# Minibinder variants against a bacterial DZANK-type domain-containing protein

Target, a DZANK-type domain-containing protein: MLRRICKICGRETSKELSVEGPKFFCKTCKDYPQYVELDMEPHCPQCGDLIEECVKCGTGYFCNRCKRLFSRKDLAWKDKEA

Starting binder: QYVTVLGDWGLLMAEFIKRRVVKDRGRDVPLTFYANGNRYVIFVDLPEGRVTLFLTRDEDGNFKENEQYDVIANKLLAKIARILRQ

A model of the two together, with the target as the first chain:
């Protein structure tokens, strides 16, 4: 899955809705900086299992082993191997 | 009218604000909008199933996705953005 990382501060940007399409805002920089797109996989920070996005619930990332929801910022993000 | 949803804010009770139907890829997509303060819940009723969006309105009136949902097409997100500004 894609992460859009602020080139200035290195933190993940927030996706903002716009009539012109999505914009990516950096909360730390308080601006719309240039960003890199990284193809990464989310892992549970507690047990390490791969987590899939809950498409139909829209609530975030659920770990089936831990029976917990995690926020995107709290996940253990790992590069896709390739 | 109120809805209660479990999200990244925990349990949220939100009040109905509006309902719209938009076209997406030639199909009617009902959109139902709820709010509680700066917190918004939008039900997107796609033919393949309902998707729930959680948005936060910031100080400047801009709407940001809480968890970055990659499942809704950019054109549909743009239509949602237009409706939120009405």
């Amino acid at each position: 899955m894609l992460r859009r990382i602020c080139k200035i501060c290195g933190r993940e940007t927030s996706k903002e809705l716009s009539v012109e399409g999505p914009k990516f805002f950096c909360k730390t920089c308080k601006d719309y900086p240039q960003y890199v797109e990284l193809d990464m996989e989310p892992h549970c920070p507690q047990c390490g299992d791969l987590i899939e996005e809950c498409v139909k619930c829209g609530t975030g990332y659920f770990c089936n082993r831990c029976k917990r929801l995690f926020s995107r910022k709290d996940l253990a993000w790992k590069d896709k191997e390739a | 009218q109120y809805v209660t949803v479990l999200g990244d804010w925990g349990l949220l009770m939100a009040e109905f604000i509006k309902r719209r139907v938009v076209k997406d890829r030639g199909r009617d997509v009902p959109l139902t909008f709820y709010a509680n303060g700066n917190r918004y819940v939008i039900f997107v009723d796609l033919p393949e199933g309902r998707v729930t969006l959680f948005l936060t309105r910031d100080e400047d009136g801009n709407f940001k996705e809480n968890e970055q949902y990659d499942v809704i097409a950019n054109k549909l997100l743009a239509k949602i953005a237009r409706i939120l500004r009405q």

The structures and binding changes described here are computational predictions, not experimental observations.

## Round 1: N62R

How does N62R fare against the target compared with its parent, the starting binder?

Result: It is predicted to fare about equally. On this binder strand, arginine keeps the contact with target E16 and adds a hydrogen bond to target Y32, without clear benefit. The parent stays until a variant beats it.

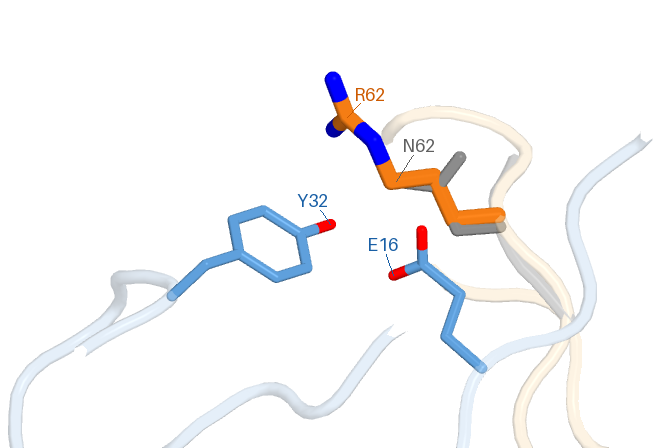
N62R, with the old side chain gray, the new one orange, and target E16 and Y32 blue. Dashes in these pictures mark polar contacts in a single prediction; the discussion ignores those that don't recur across predictions.

## Round 2: I80V

How does I80V alter the interaction with the target?

Result: The modelled interaction is essentially unaltered. Both side chains reach target L17 from the binder's helix, so isoleucine's extra carbon seems dispensable.

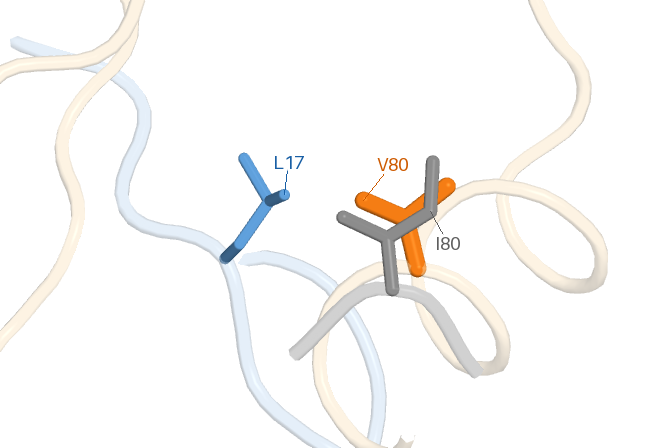
I80V with target L17.

## Round 3: A78V

Does A78V gain or lose affinity?

Result: It loses predicted affinity. Alanine in the helix rests against target V19, whereas valine gives up that contact and only grazes target G21 and P22. Binder E65 also loses its backbone hydrogen bond with target K15, suggesting that the added bulk disturbs the wider fit.

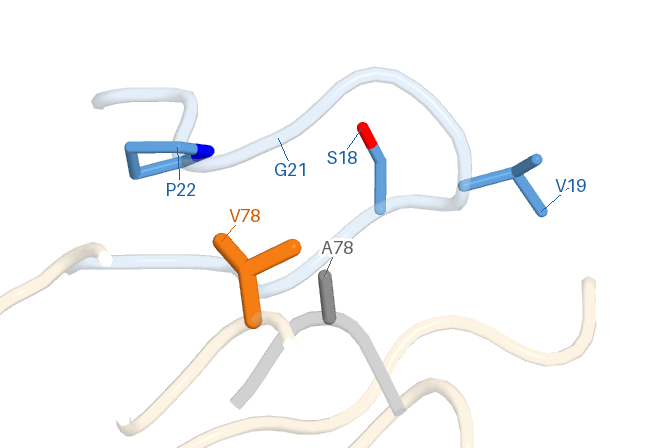
A78V with target S18, V19, G21 and P22.

## Round 4: Y69E+L84V

How does Y69E+L84V compare with the parent?

Result: The prediction is about even. In the binder's loop, E69 keeps the backbone hydrogen bond to target K15 but brings negative charge near target E53. In the helix, V84 loses a faint contact with target L17. New contacts elsewhere may compensate.

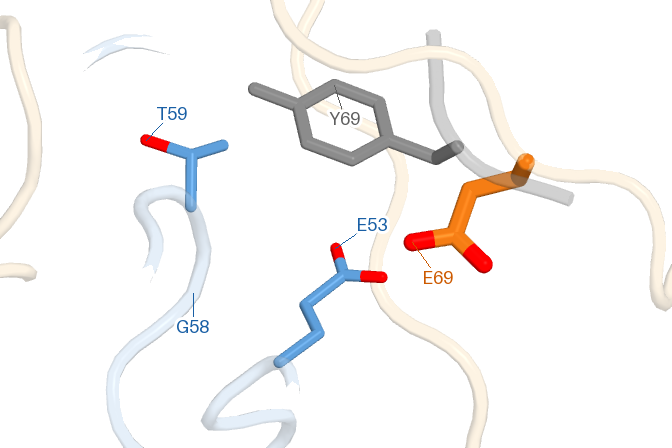
Y69E with target E53, G58 and T59.

## Round 5: R85I

What does R85I do to the interaction?

Result: It leaves the computed interaction much the same. Charged or hydrophobic, this helix residue only brushes target V19.

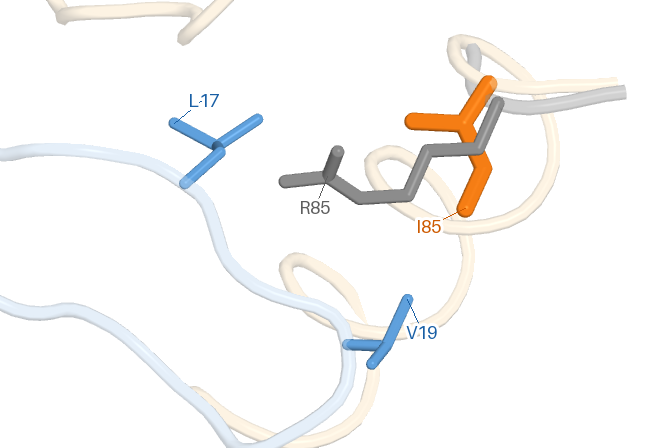
R85I with target L17 and V19.

## Round 6: Q68N

Is affinity gained or lost with Q68N?

Result: Neither; predicted affinity is about unchanged. The shorter loop amide still bonds to the backbone of target T13 and lies against target K15 and R72. Added contacts with target S14 and the K15 backbone bring no evident advantage.

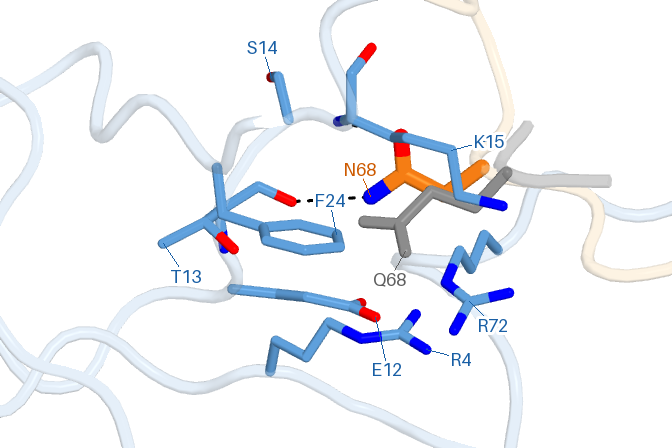
Q68N with target T13, S14, K15 and R72.

## Round 7: R50V+R82I

How does R50V+R82I fare against the target?

Result: It is expected to do about as well as the parent. Binder V50, on a strand, only skims target V55 and K56. Binder I82, in the helix, meets target V19 more fully than arginine does, apparently to little effect.

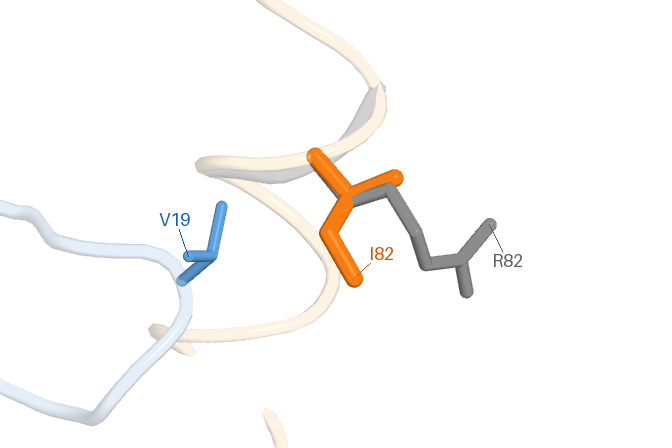
R82I with target V19.

## Round 8: N74L

How does N74L change the interaction?

Result: Its predicted strength holds about steady. Leucine in the helix keeps the contact with target P22 and also reaches target K15. The binder shifts, however, trading contacts elsewhere, which may offset any gain.

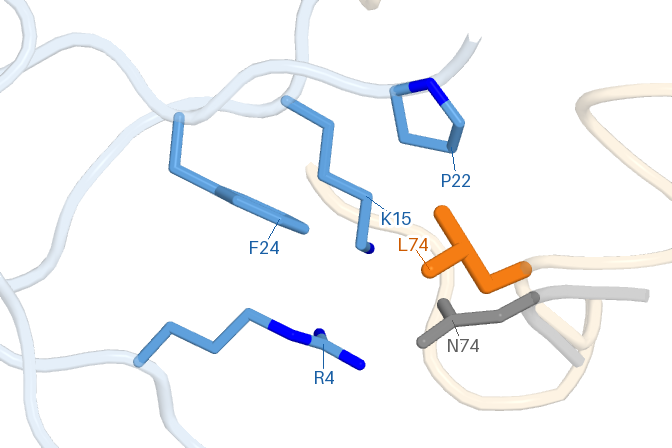
N74L with target R4, K15, P22 and F24, the old binder overlaid on the new pose.

## Round 9: K64E

Does K64E gain or lose affinity?

Result: It gains predicted affinity and becomes the parent. On this strand, lysine contacts target F25 and forms a salt bridge with target E16. Glutamate instead hydrogen-bonds to target S14 and pairs with target K27. One plausible reading is that a positive charge sits poorly near K27, even with a partner of its own.

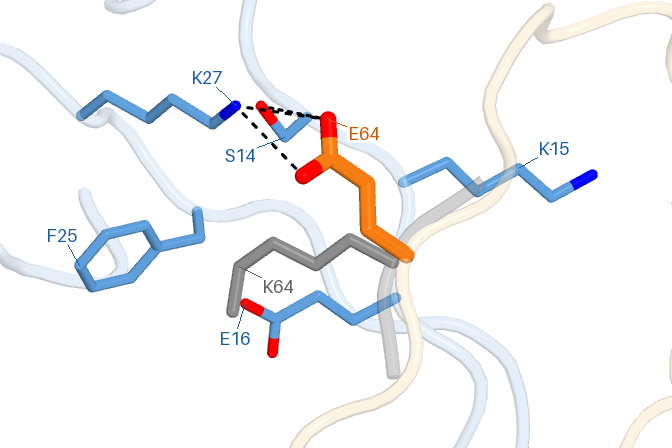
K64E with target S14, E16, F25 and K27.

## Round 10: D8P+N62R

How does D8P+N62R fare beside the K64E parent?

Result: It is predicted to fare better, and both mutations carry forward. Binder P8, in a loop, lightly meets target S71 and K73, where aspartate has no lasting contact. Binder R62 adds a salt bridge with target E16, contact with target F25 and a hydrogen bond to target Y32. N62R alone is neutral on the earlier parent, so neither mutation can claim the credit.

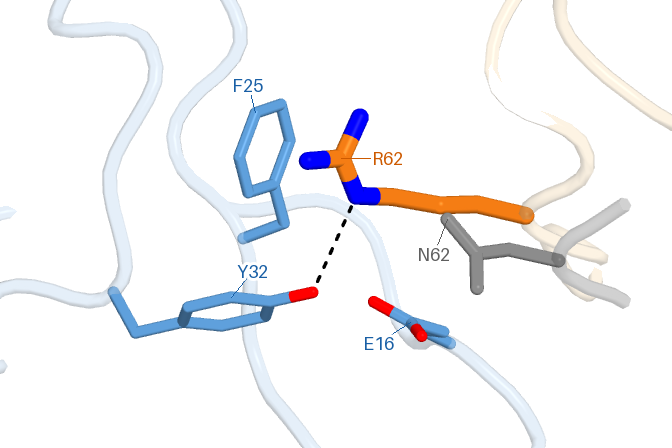
N62R with target E16, F25 and Y32.

## Round 11: P8R

How does P8R alter the interaction?

Result: The modelled interaction is diminished. Arginine grazes target S71 but no longer K73, and binder A78 loses contact with target V19. Proline's rigidity may help this loop, though such faint local contacts explain little.

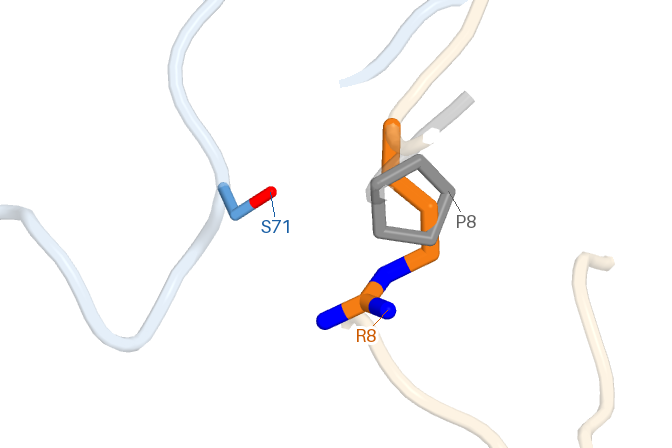
P8R with target S71.

## Round 12: E67Y+D70L

Does affinity rise or fall with E67Y+D70L?

Result: Predicted affinity falls sharply. In the binder's loop, Y67 trades hydrogen bonds with target Y61 and R72 for one to the backbone of target T59. Binder L70 forfeits the salt bridges with target R4 and K15, and merely brushes target E53. Stripping acids from beside these basic residues probably hurts, but the two effects cannot be separated.

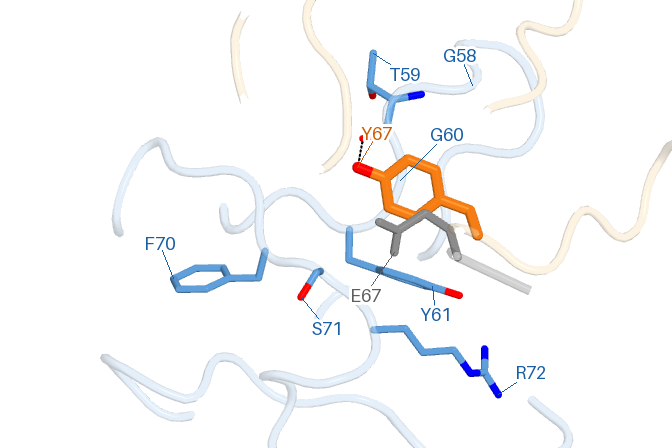
E67Y with target T59, G60, Y61, S71 and R72.

## Round 13: L55V

How does L55V compare with the parent?

Result: It fares better in the prediction and becomes the parent. Leucine on this strand presses against target L17, while valine scarcely reaches it. Binder E65 now contacts L17, and binder R85 bonds to its backbone, although binder R62 loses its salt bridge. The smaller side chain may let its neighbors settle around L17.

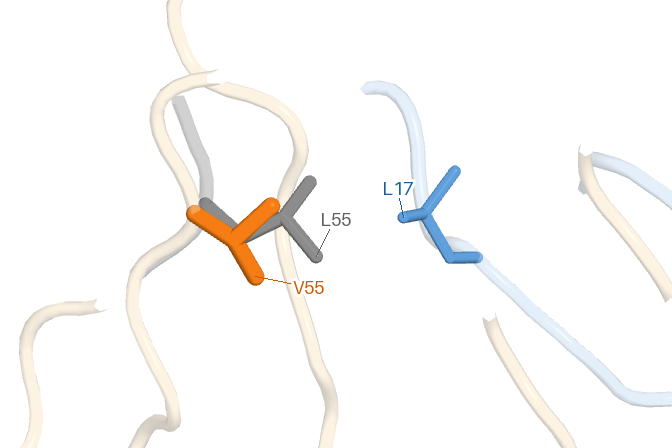
L55V with target L17.

## Round 14: E64F

What does E64F do to the interaction?

Result: The computed interaction is about unaltered, so glutamate stays. Phenylalanine gives up the salt bridge with target K27 but spreads over target S14, E16, F25 and K27. Packing may substitute for charge pairing, or the gain in round 9 may come mainly from removing lysine.

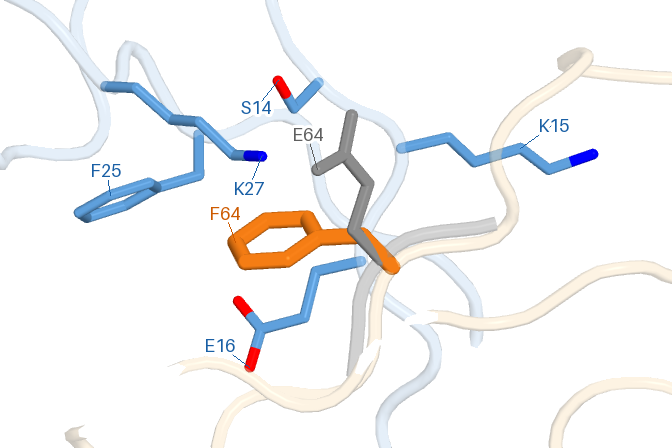
E64F with target S14, E16, F25 and K27.

## Round 15: Q68N

On the present parent, does Q68N gain or lose affinity?

Result: It loses predicted affinity. Asparagine bonds to target K15 and R72 but, unlike in round 6, misses the backbone of target T13. Binder Y69 also loses its backbone hydrogen bond to K15. Tolerance for the shorter side chain seems to depend on the rest of the binder.

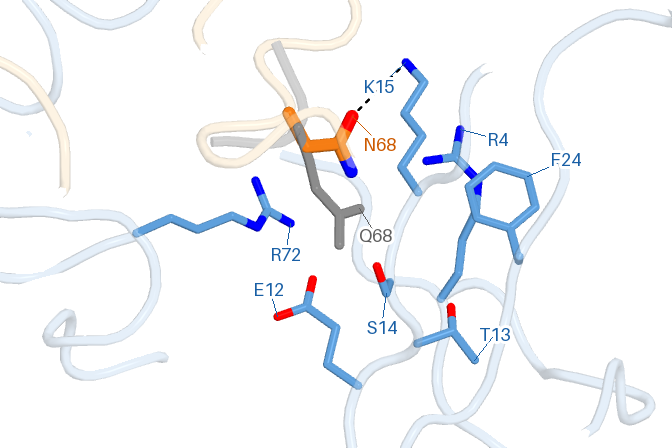
Q68N with target T13, S14, K15 and R72.

## Round 16: E65S

How does E65S fare against the target?

Result: It is predicted to fare worse than the parent. Serine preserves the strand's backbone pairing with target K15, but loses the salt bridge to it and the contact with target L17. Neighboring binder E67 also rearranges its contacts. Backbone pairing alone appears insufficient.

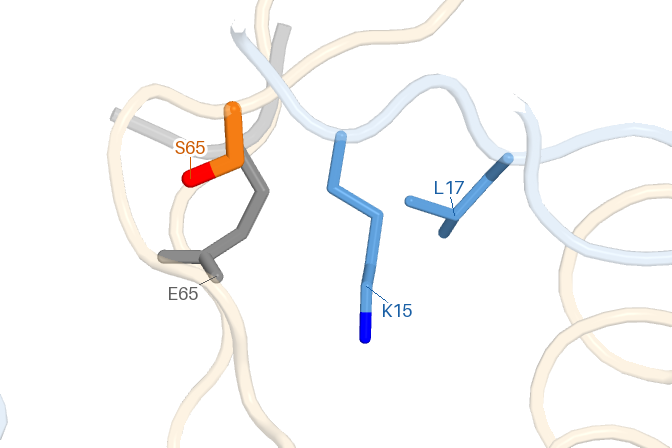
E65S with target K15 and L17.

## Round 17: E65K

How does E65K alter the interaction?

Result: The modelled interaction is greatly diminished. Lysine retains the backbone pairing and the contact with target L17, but sets a positive charge beside target K15. Serine only removes an attraction, whereas lysine replaces it with repulsion, which probably explains the larger loss.

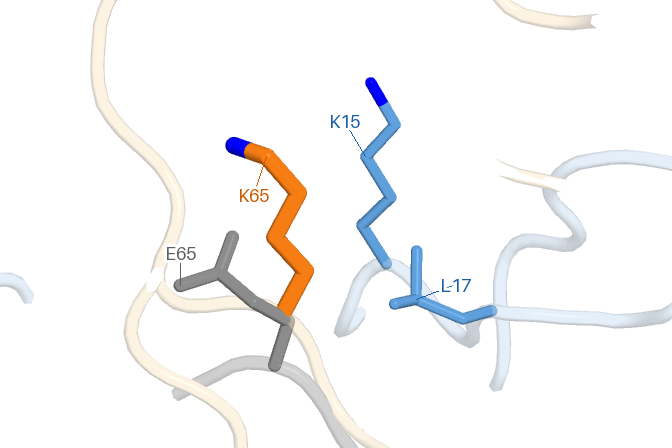
E65K with target K15 and L17.

## What the target wants

The best design, D8P+L55V+N62R+K64E, is predicted to bind far better than the start, with a confidently modelled interface.

Final binder: QYVTVLGPWGLLMAEFIKRRVVKDRGRDVPLTFYANGNRYVIFVDLPEGRVTLFVTRDEDGRFEENEQYDVIANKLLAKIARILRQ

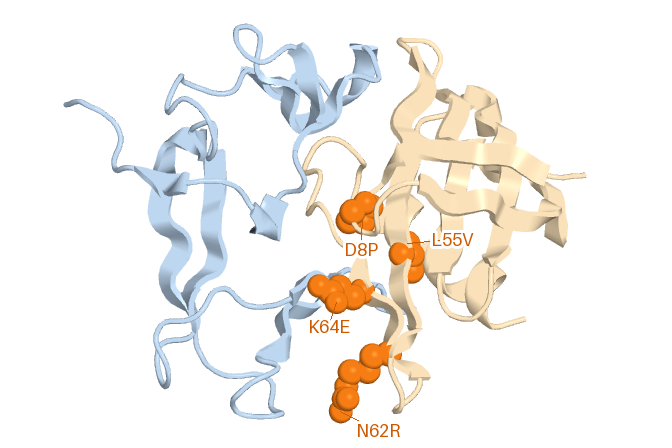
The final complex, with the target pale blue, the binder pale orange and side chains that differ from the start as orange spheres.

The predictions favor a binder strand whose F63 and E65 pair backbone to backbone with target L17 and K15. Position 65 does best as glutamate, facing target K15, while position 64 prefers glutamate or phenylalanine to lysine. In the following loop, they favor keeping acidic E67 and D70 near target R72, R4 and K15, with Q68 reaching the backbone of target T13.

Around target L17 and V19, modest nonpolar side chains suit the binder: valine at 55, alanine at 78, and isoleucine or valine at 80. Binder P8 and R62 are favored as a pair.

The predictions argue most strongly against lysine at binder position 65 and against E67Y+D70L. They also disfavor serine at 65, valine at 78, arginine in place of P8 and, in the final design, asparagine at 68.